User: The target is the crossover junction endodeoxyribonuclease RuvC from Acidaminococcaceae.

Target sequence: MLALGIDPGTAICGYGVVEMKGSVMKPVFYGSILTDKDWRPEERLLKIHQDVSDIIGHFQPEFMSIEKLYFNRNVNTAIPVAQARGVVLLAAAEHNLPILEFTPMQIKKSVTGTGGAGKNQIIFMVRRLLGIREEINPDDTADALAAAICGLNQARVLQLQAKGGARIGEILEKQRNPLSKR

Starting minibinder: MSYIEELANAKSFREYQELFREGLRASVRRLRSASSSRERRRALSDLRLFGEAANAIQLKWAERGFDDQ

The predicted pose of the binder on its target:
């Protein structure tokens, strides 16, 4: 089972491709998309779209995991996140890639066992769960990997609840389009 | 020359981006074509090494304000 985690932002967009076999998770490819603050806004968004689309095309993940937006966020930080998030969702839609959305608390709890985890605890547990010995820089990469881990944990639960060894892509497609269940 | 060496020698961020895309495509092709467990493990290791090196080089570009070298 292969998941793509995304931590959206216009300056820095984290990504992480994580494979799960049984109960073992391994990183396949991870990093961040950096854009220059002096670039035109449409050029920054275009780079994010191109790179995310390339990652989806190359790795063929079964779903994307992404953090839900807080409606009480600071406007100065929320707008760039929302713009990048929109472009990322567009790339997923173009590839028919199912999306799992999680709150920050859900991701923290899934990775560390507690919803109140600090950034350092999240980074530590991401490195431990994935066997990453190197420092993860920037932190946005670790946040994207955390989203992927959270998505894999949820996808495992959904797959165990489904009978007959259904593929996670089929389960998620049925949940997105209830009319197809007919 | 390795894709990591080419990335490190890029003279502009645009050249870096083109070399990154080429290196990623080649690394993924090797992974897809692996015919044994040993070949697959090596391809995954090379892909991780490429990604780690590429990220480090990109951060150096960001520190320089994305200016050409």
């Amino acid at each position: 089972m292969l998941a793509l985690g995304i931590d959206p932002g216009t300056a820095i967009c984290g990504y992480g491709v994580v494979e799960m076999k049984g109960s073992v998770m391994k990183p396949v490819f991870y990093g961040s998309i950096l854009t220059d603050k002096d670039w035109r806004p449409e050029e920054r968004l275009l780079k994010i779209h191109q790179d995310v689309s390339d990652i989806i095309g190359h790795f063929q993940p079964e779903f994307m995991s992404i953090e839900k937006l807080y409606f009480n966020r600071n406007v100065n930080t929320a707008i760039p996140v929302a713009q990048a998030r929109g472009v990322v969702l567009l790339a997923a839609a173009e590839h028919n890639l199912p999306i799992l959305e999680f709150t920050p608390m859900q991701i923290k709890k899934s990775v560390t066992g507690t919803g109140g985890a600090g950034k350092n605890q999240i980074i530590f547990m991401v490195r431990r769960l994935l066997g990453i010995r190197e420092e993860i820089n920037p932190d946005d990469t670790a946040d994207a990997l955390a989203a992927a881990i959270c998505g894999l944990n949820q996808a495992r639960v959904l797959q165990l609840q489904a009978k007959g060894g259904a593929r996670i892509g089929e389960i998620l497609e049925k949940q997105r389009n209830p009319l197809s269940k007919r | 020359m390795s894709y990591i060496e080419e990335l490190a020698n890029a003279k502009s961020f645009r050249e870096y981006q083109e070399l990154f895309r080429e290196g990623l495509r080649a690394s993924v092709r090797r992974l897809r074509s692996a015919s044994s467990s040993r070949e697959r493990r090596r391809a995954l290791s090379d892909l991780r090494l490429f990604g780690e090196a590429a990220n480090a080089i990109q951060l150096k570009w960001a520190e320089r304000g994305f200016d050409d070298q």

Reply: Every structure and outcome discussed here is computed rather than measured.

User: Is the binder variant Phe13Val/Arg40Lys/Glu52His a predicted improvement over the start, our first reference?

Reply: No, it's a large step backward. Val13 still meets target Trp39, but Lys40 loses the arginine's salt bridge to target Glu19, and His52 loses the hydrogen bond to target Tyr30. Lysine keeps the charge but may lack the reach.

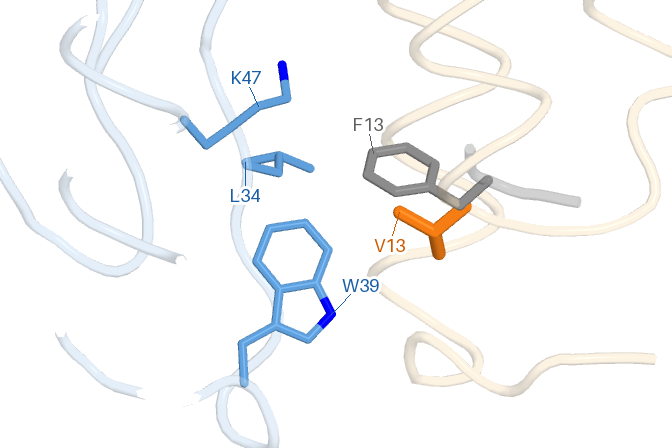
Phe13Val near target Leu34, Trp39 and Lys47, with the old side chain gray, the new one orange and target residues blue. These views use one predicted model apiece and draw its polar contacts as dashes; the text goes by what most predictions agree on, which may be fewer bonds.

User: Rate Arg32Ser/Gln58Tyr/Leu59Lys as positive, negative or null for predicted affinity.

Reply: Strongly negative, most likely. In the reference, binder Arg32 hydrogen-bonds to the backbone of target Gly57 and His58, binder Gln58 to that of target Ser32 and Leu34, and binder Leu59 lies against target Asn137 and Pro138. The variant cannot be placed reliably, so its own contacts are unknown.

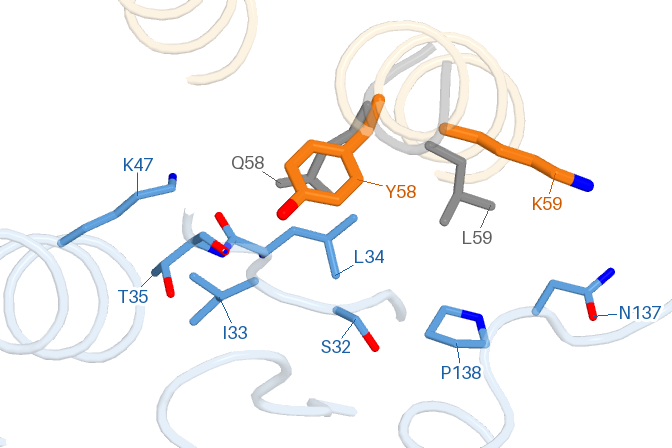
Gln58Tyr/Leu59Lys overlaid on the reference pose, near target Ser32, Leu34, Asn137 and Pro138.

User: Is Phe13Ile/Gln17Asp/Leu47Ile expected to keep, gain or lose binding?

Reply: It's likely to lose a great deal. Binder Ile13 and Ile47 keep their predecessors' partners, and Asp17 turns packing against target Lys47 into a salt bridge. The contacts don't explain the drop.

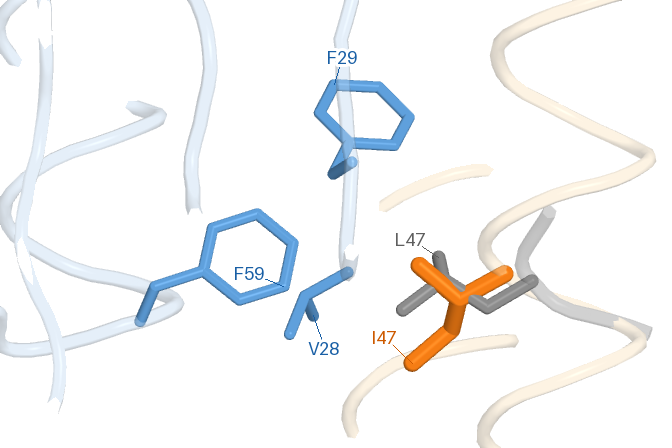
Leu47Ile beside target Val28, Phe29 and Phe59.

User: Does Arg48Ile/Gly51Ala/Phe66Leu improve on the reference?

Reply: No, it's predicted to be far worse, with an uncertain binding position. Binder Arg48 and Gly51 only graze the target, while Phe66 covers target Leu34, Thr35 and Asp36. Leucine may cover less, or alanine may crowd target Phe29 and Tyr30.

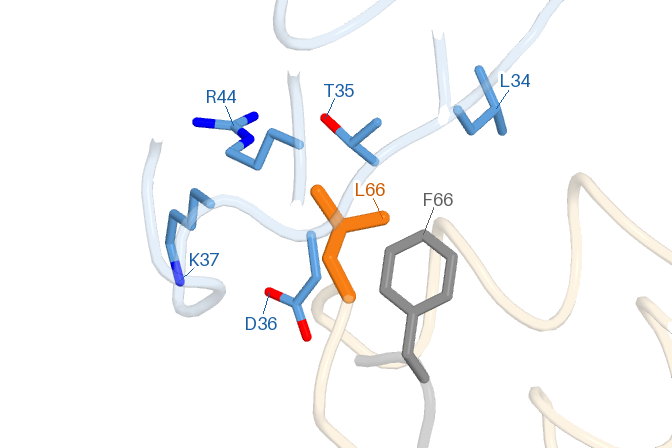
Phe66Leu superimposed on the reference pose, near target Leu34, Thr35 and Asp36.

User: How does Val28Ile/Arg40His/Leu47Met rate for affinity?

Reply: Very negative, most likely, and no dependable pose emerges. Binder Val28 and Leu47 flank target Phe59 from the second and third helices, where larger or longer side chains may fit poorly. Histidine is also an unlikely substitute in Arg40's salt bridge to target Glu19.

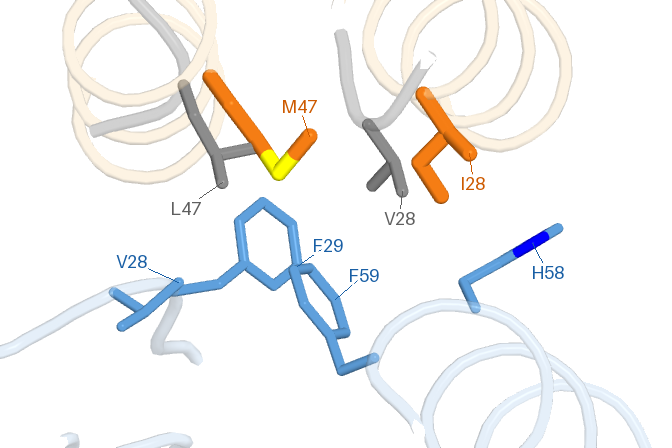
Leu47Met and Val28Ile near target Val28, Phe29, His58 and Phe59.

User: Should Gln58Glu/Leu59Lys/Phe66Tyr keep, gain or lose binding?

Reply: A heavy loss is expected, without a trustworthy placement. Glutamate lacks the amide hydrogens that binder Gln58 can offer the target backbone. Lys59 puts a charge where leucine packed, and Tyr66 adds a hydroxyl near target Leu34. Any of these could be responsible.

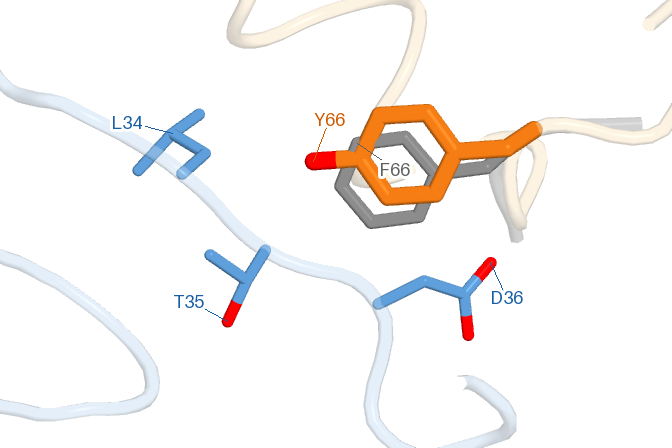
Phe66Tyr beside target Leu34, Thr35 and Asp36.

User: Is Leu47Val/Glu52Val/Leu59Met an improvement?

Reply: Yes, a predicted improvement, and it becomes the reference. Binder Val47 keeps target Phe29 and Phe59 while letting go of target Val28, and Met59 retains target Pro138. Val52 packs against target Tyr30 instead of hydrogen-bonding to it, and removes a negative charge beside target Glu134. Relieving that repulsion plausibly helps, though it cannot be sufficient, since the His52 variant also removed the charge.

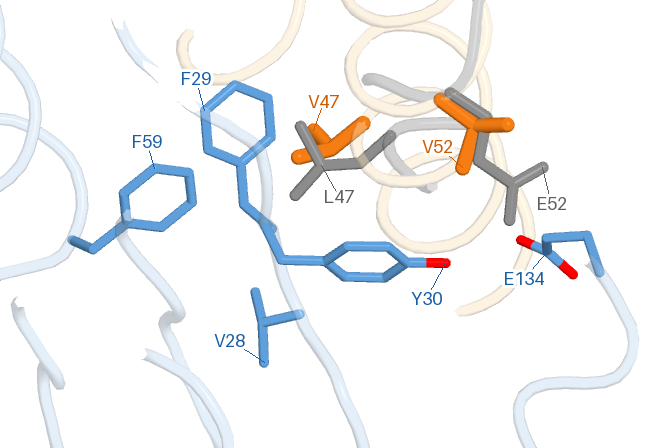
Leu47Val and Glu52Val near target Phe29, Tyr30, Phe59 and Glu134.

User: Rate Tyr16Phe/Phe20Trp/Arg48Tyr for affinity.

Reply: Null, most likely, so the reference stays. Binder position 16 remains off the interface. Trp20 extends from target Phe29 to Asp51 and Ile55, and Tyr48 adds hydrogen bonds to target Tyr30 and Glu134. Binder Arg21, however, now lies near the like charge of target Lys47, which may offset these additions.

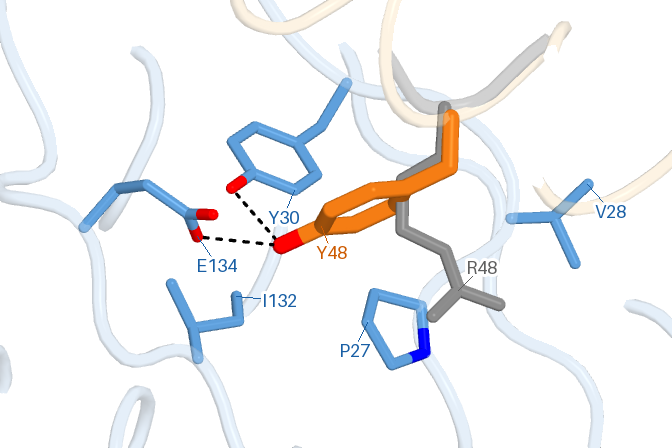
Arg48Tyr near target Pro27, Tyr30 and Glu134.

User: What is expected of Arg21Asn/Arg25Ser/Val47Ile: keep, gain or lose?

Reply: It's likely to lose much of its binding. Binder Asn21 gives up the salt bridge to target Asp54, Ser25 trades packing on target His58 for a hydrogen bond, and Ile47 adds target Val28. Binder Arg14's salt bridge to target Glu43 also disappears. The lost charge pairs may outweigh the new contacts.

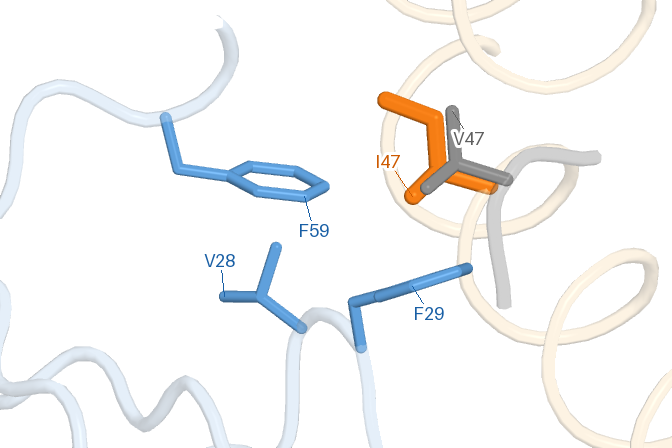
Val47Ile against target Val28, Phe29 and Phe59.

User: Does Arg32Val/Phe50Arg/Val52Tyr beat the reference?

Reply: No, the prediction is a major setback with no reliable pose. Binder Val32 cannot make the arginine's side-chain hydrogen bonds. Arg50 brings charge near the nonpolar target Phe29, which Phe50 only brushes, and Tyr52 may be too bulky where valine meets target Tyr30.

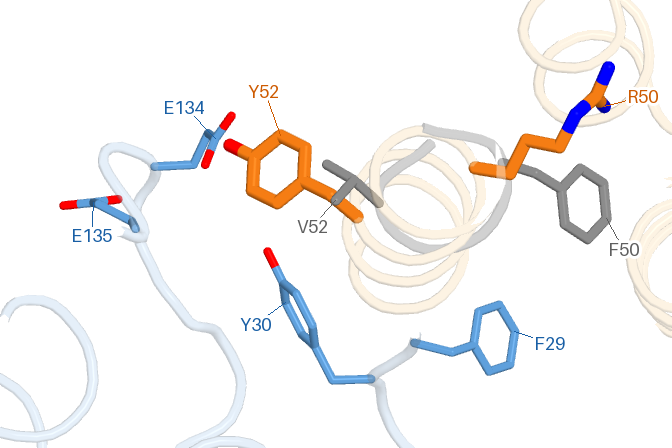
Val52Tyr and Phe50Arg near target Phe29, Tyr30 and Glu134.

User: Positive, negative or null for Arg25Lys/Leu44Met/Val47Asn?

Reply: Sharply negative, most likely. Binder Lys25 still rests on target His58, and Met44, like leucine, hardly reaches target Val28. Asn47 hydrogen-bonds to that residue's backbone but loses target Phe29, suggesting that a polar group suits this greasy patch poorly.

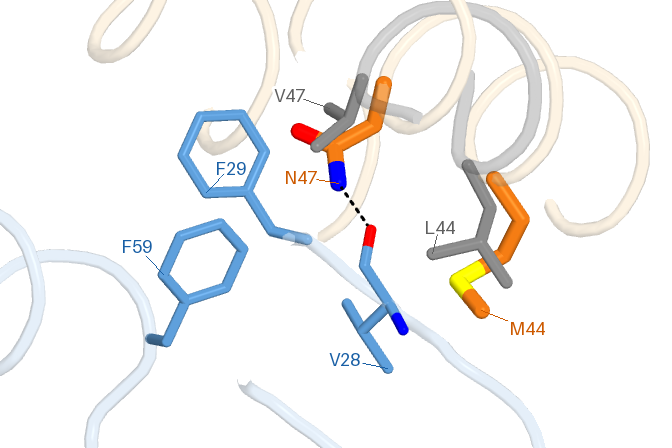
Val47Asn and Leu44Met near target Val28, Phe29 and Phe59.

User: Will Phe20Trp/Arg32Phe/Asp67Lys keep, gain or lose binding?

Reply: It's likely to gain binding, and becomes the reference. Binder Trp20 again spans target Phe29, Asp51 and Ile55. Phe32 exchanges backbone hydrogen bonds for packing against target Phe59, while Lys67 makes no lasting contact. Binder Gln17 shifts to hydrogen-bond with target Asp51. Broader aromatic coverage may explain the gain, but Trp20 also appeared in a neutral variant and cannot take sole credit.

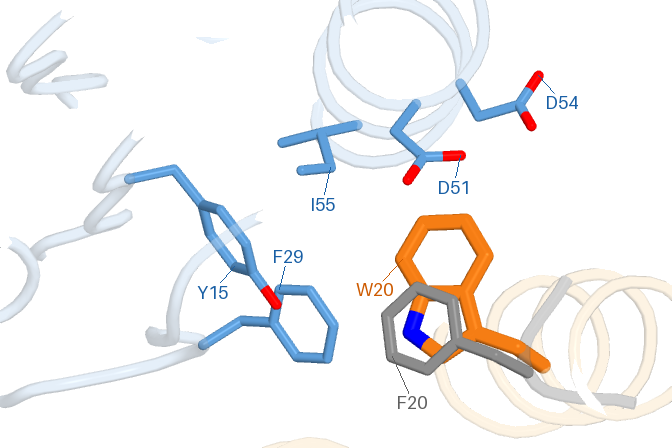
Phe20Trp near target Phe29, Asp51, Asp54 and Ile55.

User: Is Arg29Ala/Phe32Leu/Met59Leu an improvement?

Reply: No, it's predicted to be on par, and the reference stands. Binder position 29 stays clear of the target. Leu32 loses target Phe59, while Leu59 keeps target Asn137 and adds Leu34. Either these changes cancel or the ring at position 32 matters little.

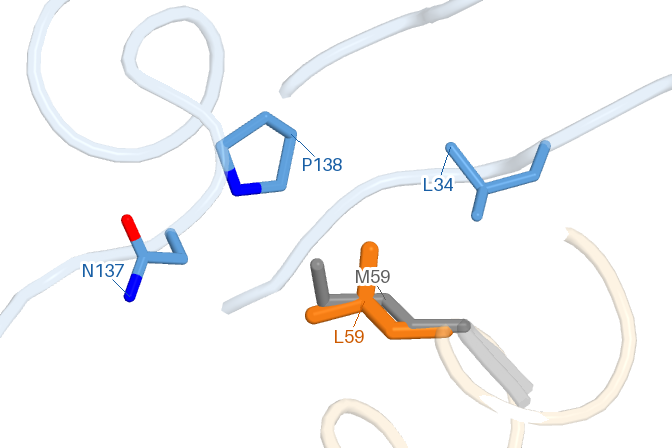
Met59Leu near target Leu34, Asn137 and Pro138.

User: How would you rate Trp20His/Gln58Trp/Phe66Arg?

Reply: Strongly negative, most likely, with the pose unresolved. Binder His20 offers less nonpolar surface than tryptophan, Trp58 removes the amide that bonds to the target backbone, and Arg66 replaces a ring that now reaches from target Leu34 to Trp39.

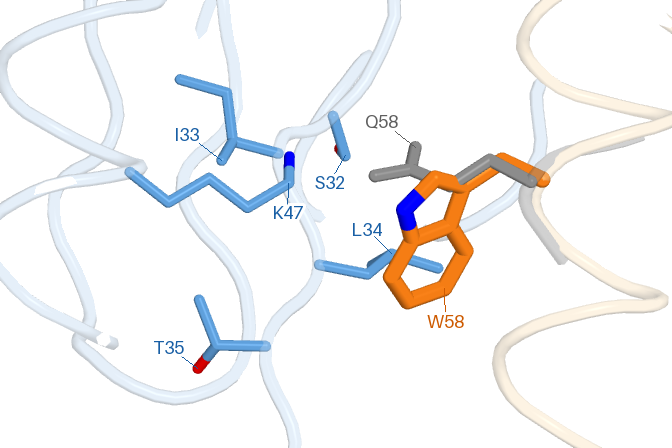
Gln58Trp overlaid on the reference pose, near target Ser32, Leu34 and Lys47.

User: Is Arg21Ile/Arg48Glu/Ala62Leu expected to keep, gain or lose binding?

Reply: Expect a large loss; the model finds no convincing placement. Binder Ile21 cannot pair with target Asp54. Binder Arg48, in this reference, bonds to target Tyr30 and forms a salt bridge with Glu134, which glutamate would probably repel. Leu62 adds bulk where alanine just skims target Leu34.

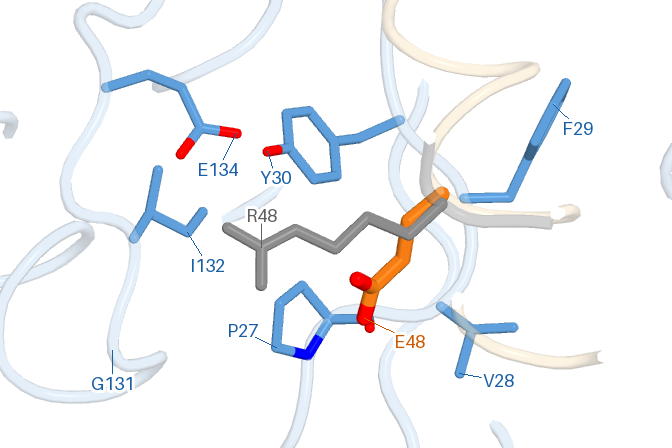
Arg48Glu superimposed on the reference pose, near target Pro27, Tyr30 and Glu134.

User: Does Lys11Ser/Trp20Phe/Met59Lys improve on the reference?

Reply: No, it's computed to be much worse. Binder position 11 has no stable contact either way. Phe20 keeps target Phe29 but loses Asp51 and Ile55, and Lys59 leaves target Asn137. Binder Leu24 and Phe50 also lose some packing. This fits a preference for a large ring at 20 and a nonpolar chain at 59, without separating the two.

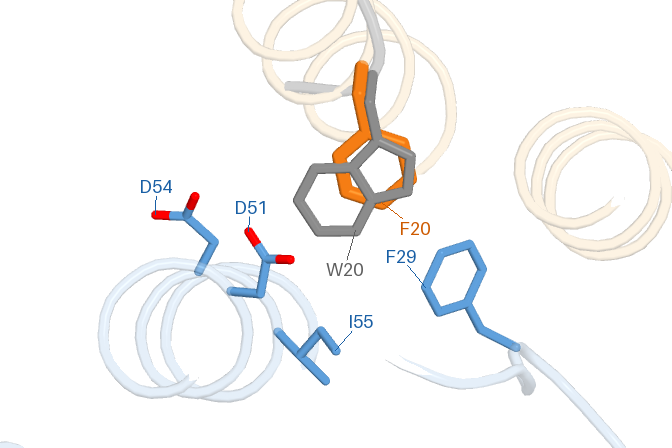
Trp20Phe near target Phe29, Asp51, Asp54 and Ile55.

User: Rate Trp20His/Phe32Leu/Gly65Lys for affinity.

Reply: Very negative, most likely, and its position on the target is uncertain. Binder Leu32 was tolerated earlier, so suspicion falls on His20, which shrinks the ring over target Phe29 and Ile55, or Lys65, which replaces a flexible loop glycine near target Asp36.

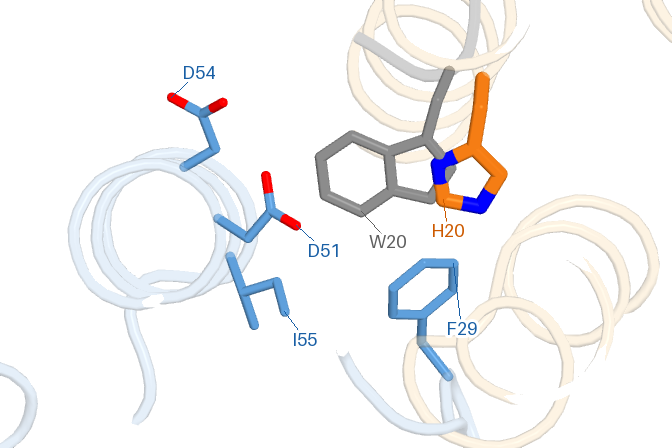
Trp20His overlaid on the reference pose, near target Phe29, Asp51 and Ile55.

User: Which design is best overall?

Reply: The one carrying Phe20Trp/Arg32Phe/Leu47Val/Glu52Val/Leu59Met/Asp67Lys. It is predicted to bind far better than the start, with a confidently modelled interface.

Final sequence: MSYIEELANAKSFREYQELWREGLRASVRRLFSASSSRERRRALSDVRLFGVAANAIQMKWAERGFKDQ

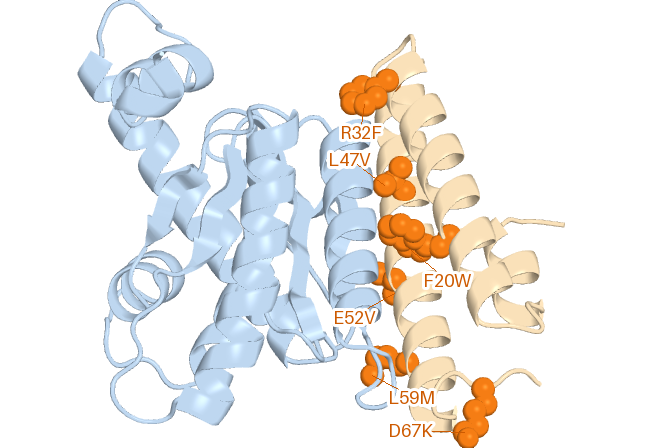
The final complex, with the target pale blue, the binder pale orange and side chains that differ from the start as orange spheres.

User: What does this target want from a binder?

Reply: The predictions favor nonpolar coverage of target Phe29, Ile55, His58 and Phe59, supplied by a large aromatic at binder position 20 and by binder Leu24, Val28 and a compact Val47. They also favor valine at 52 against target Tyr30, methionine or leucine at 59 near target Asn137, and phenylalanines at 13 and 66 by target Trp39.

Around this packing, the best design keeps binder Arg21, Arg40 and Arg48 paired with target Asp54, Glu19 and Glu134, respectively, and binder Gln58 bonded to the target backbone. Tyrosine at 48 and leucine at 32 appear tolerable.

The predictions discourage histidine at binder position 20, a polar residue at 47, lysine at 59, replacing Gln58 or Phe66, and placing acids beside target Glu134. Because every variant combines substitutions, each single-position preference remains an inference.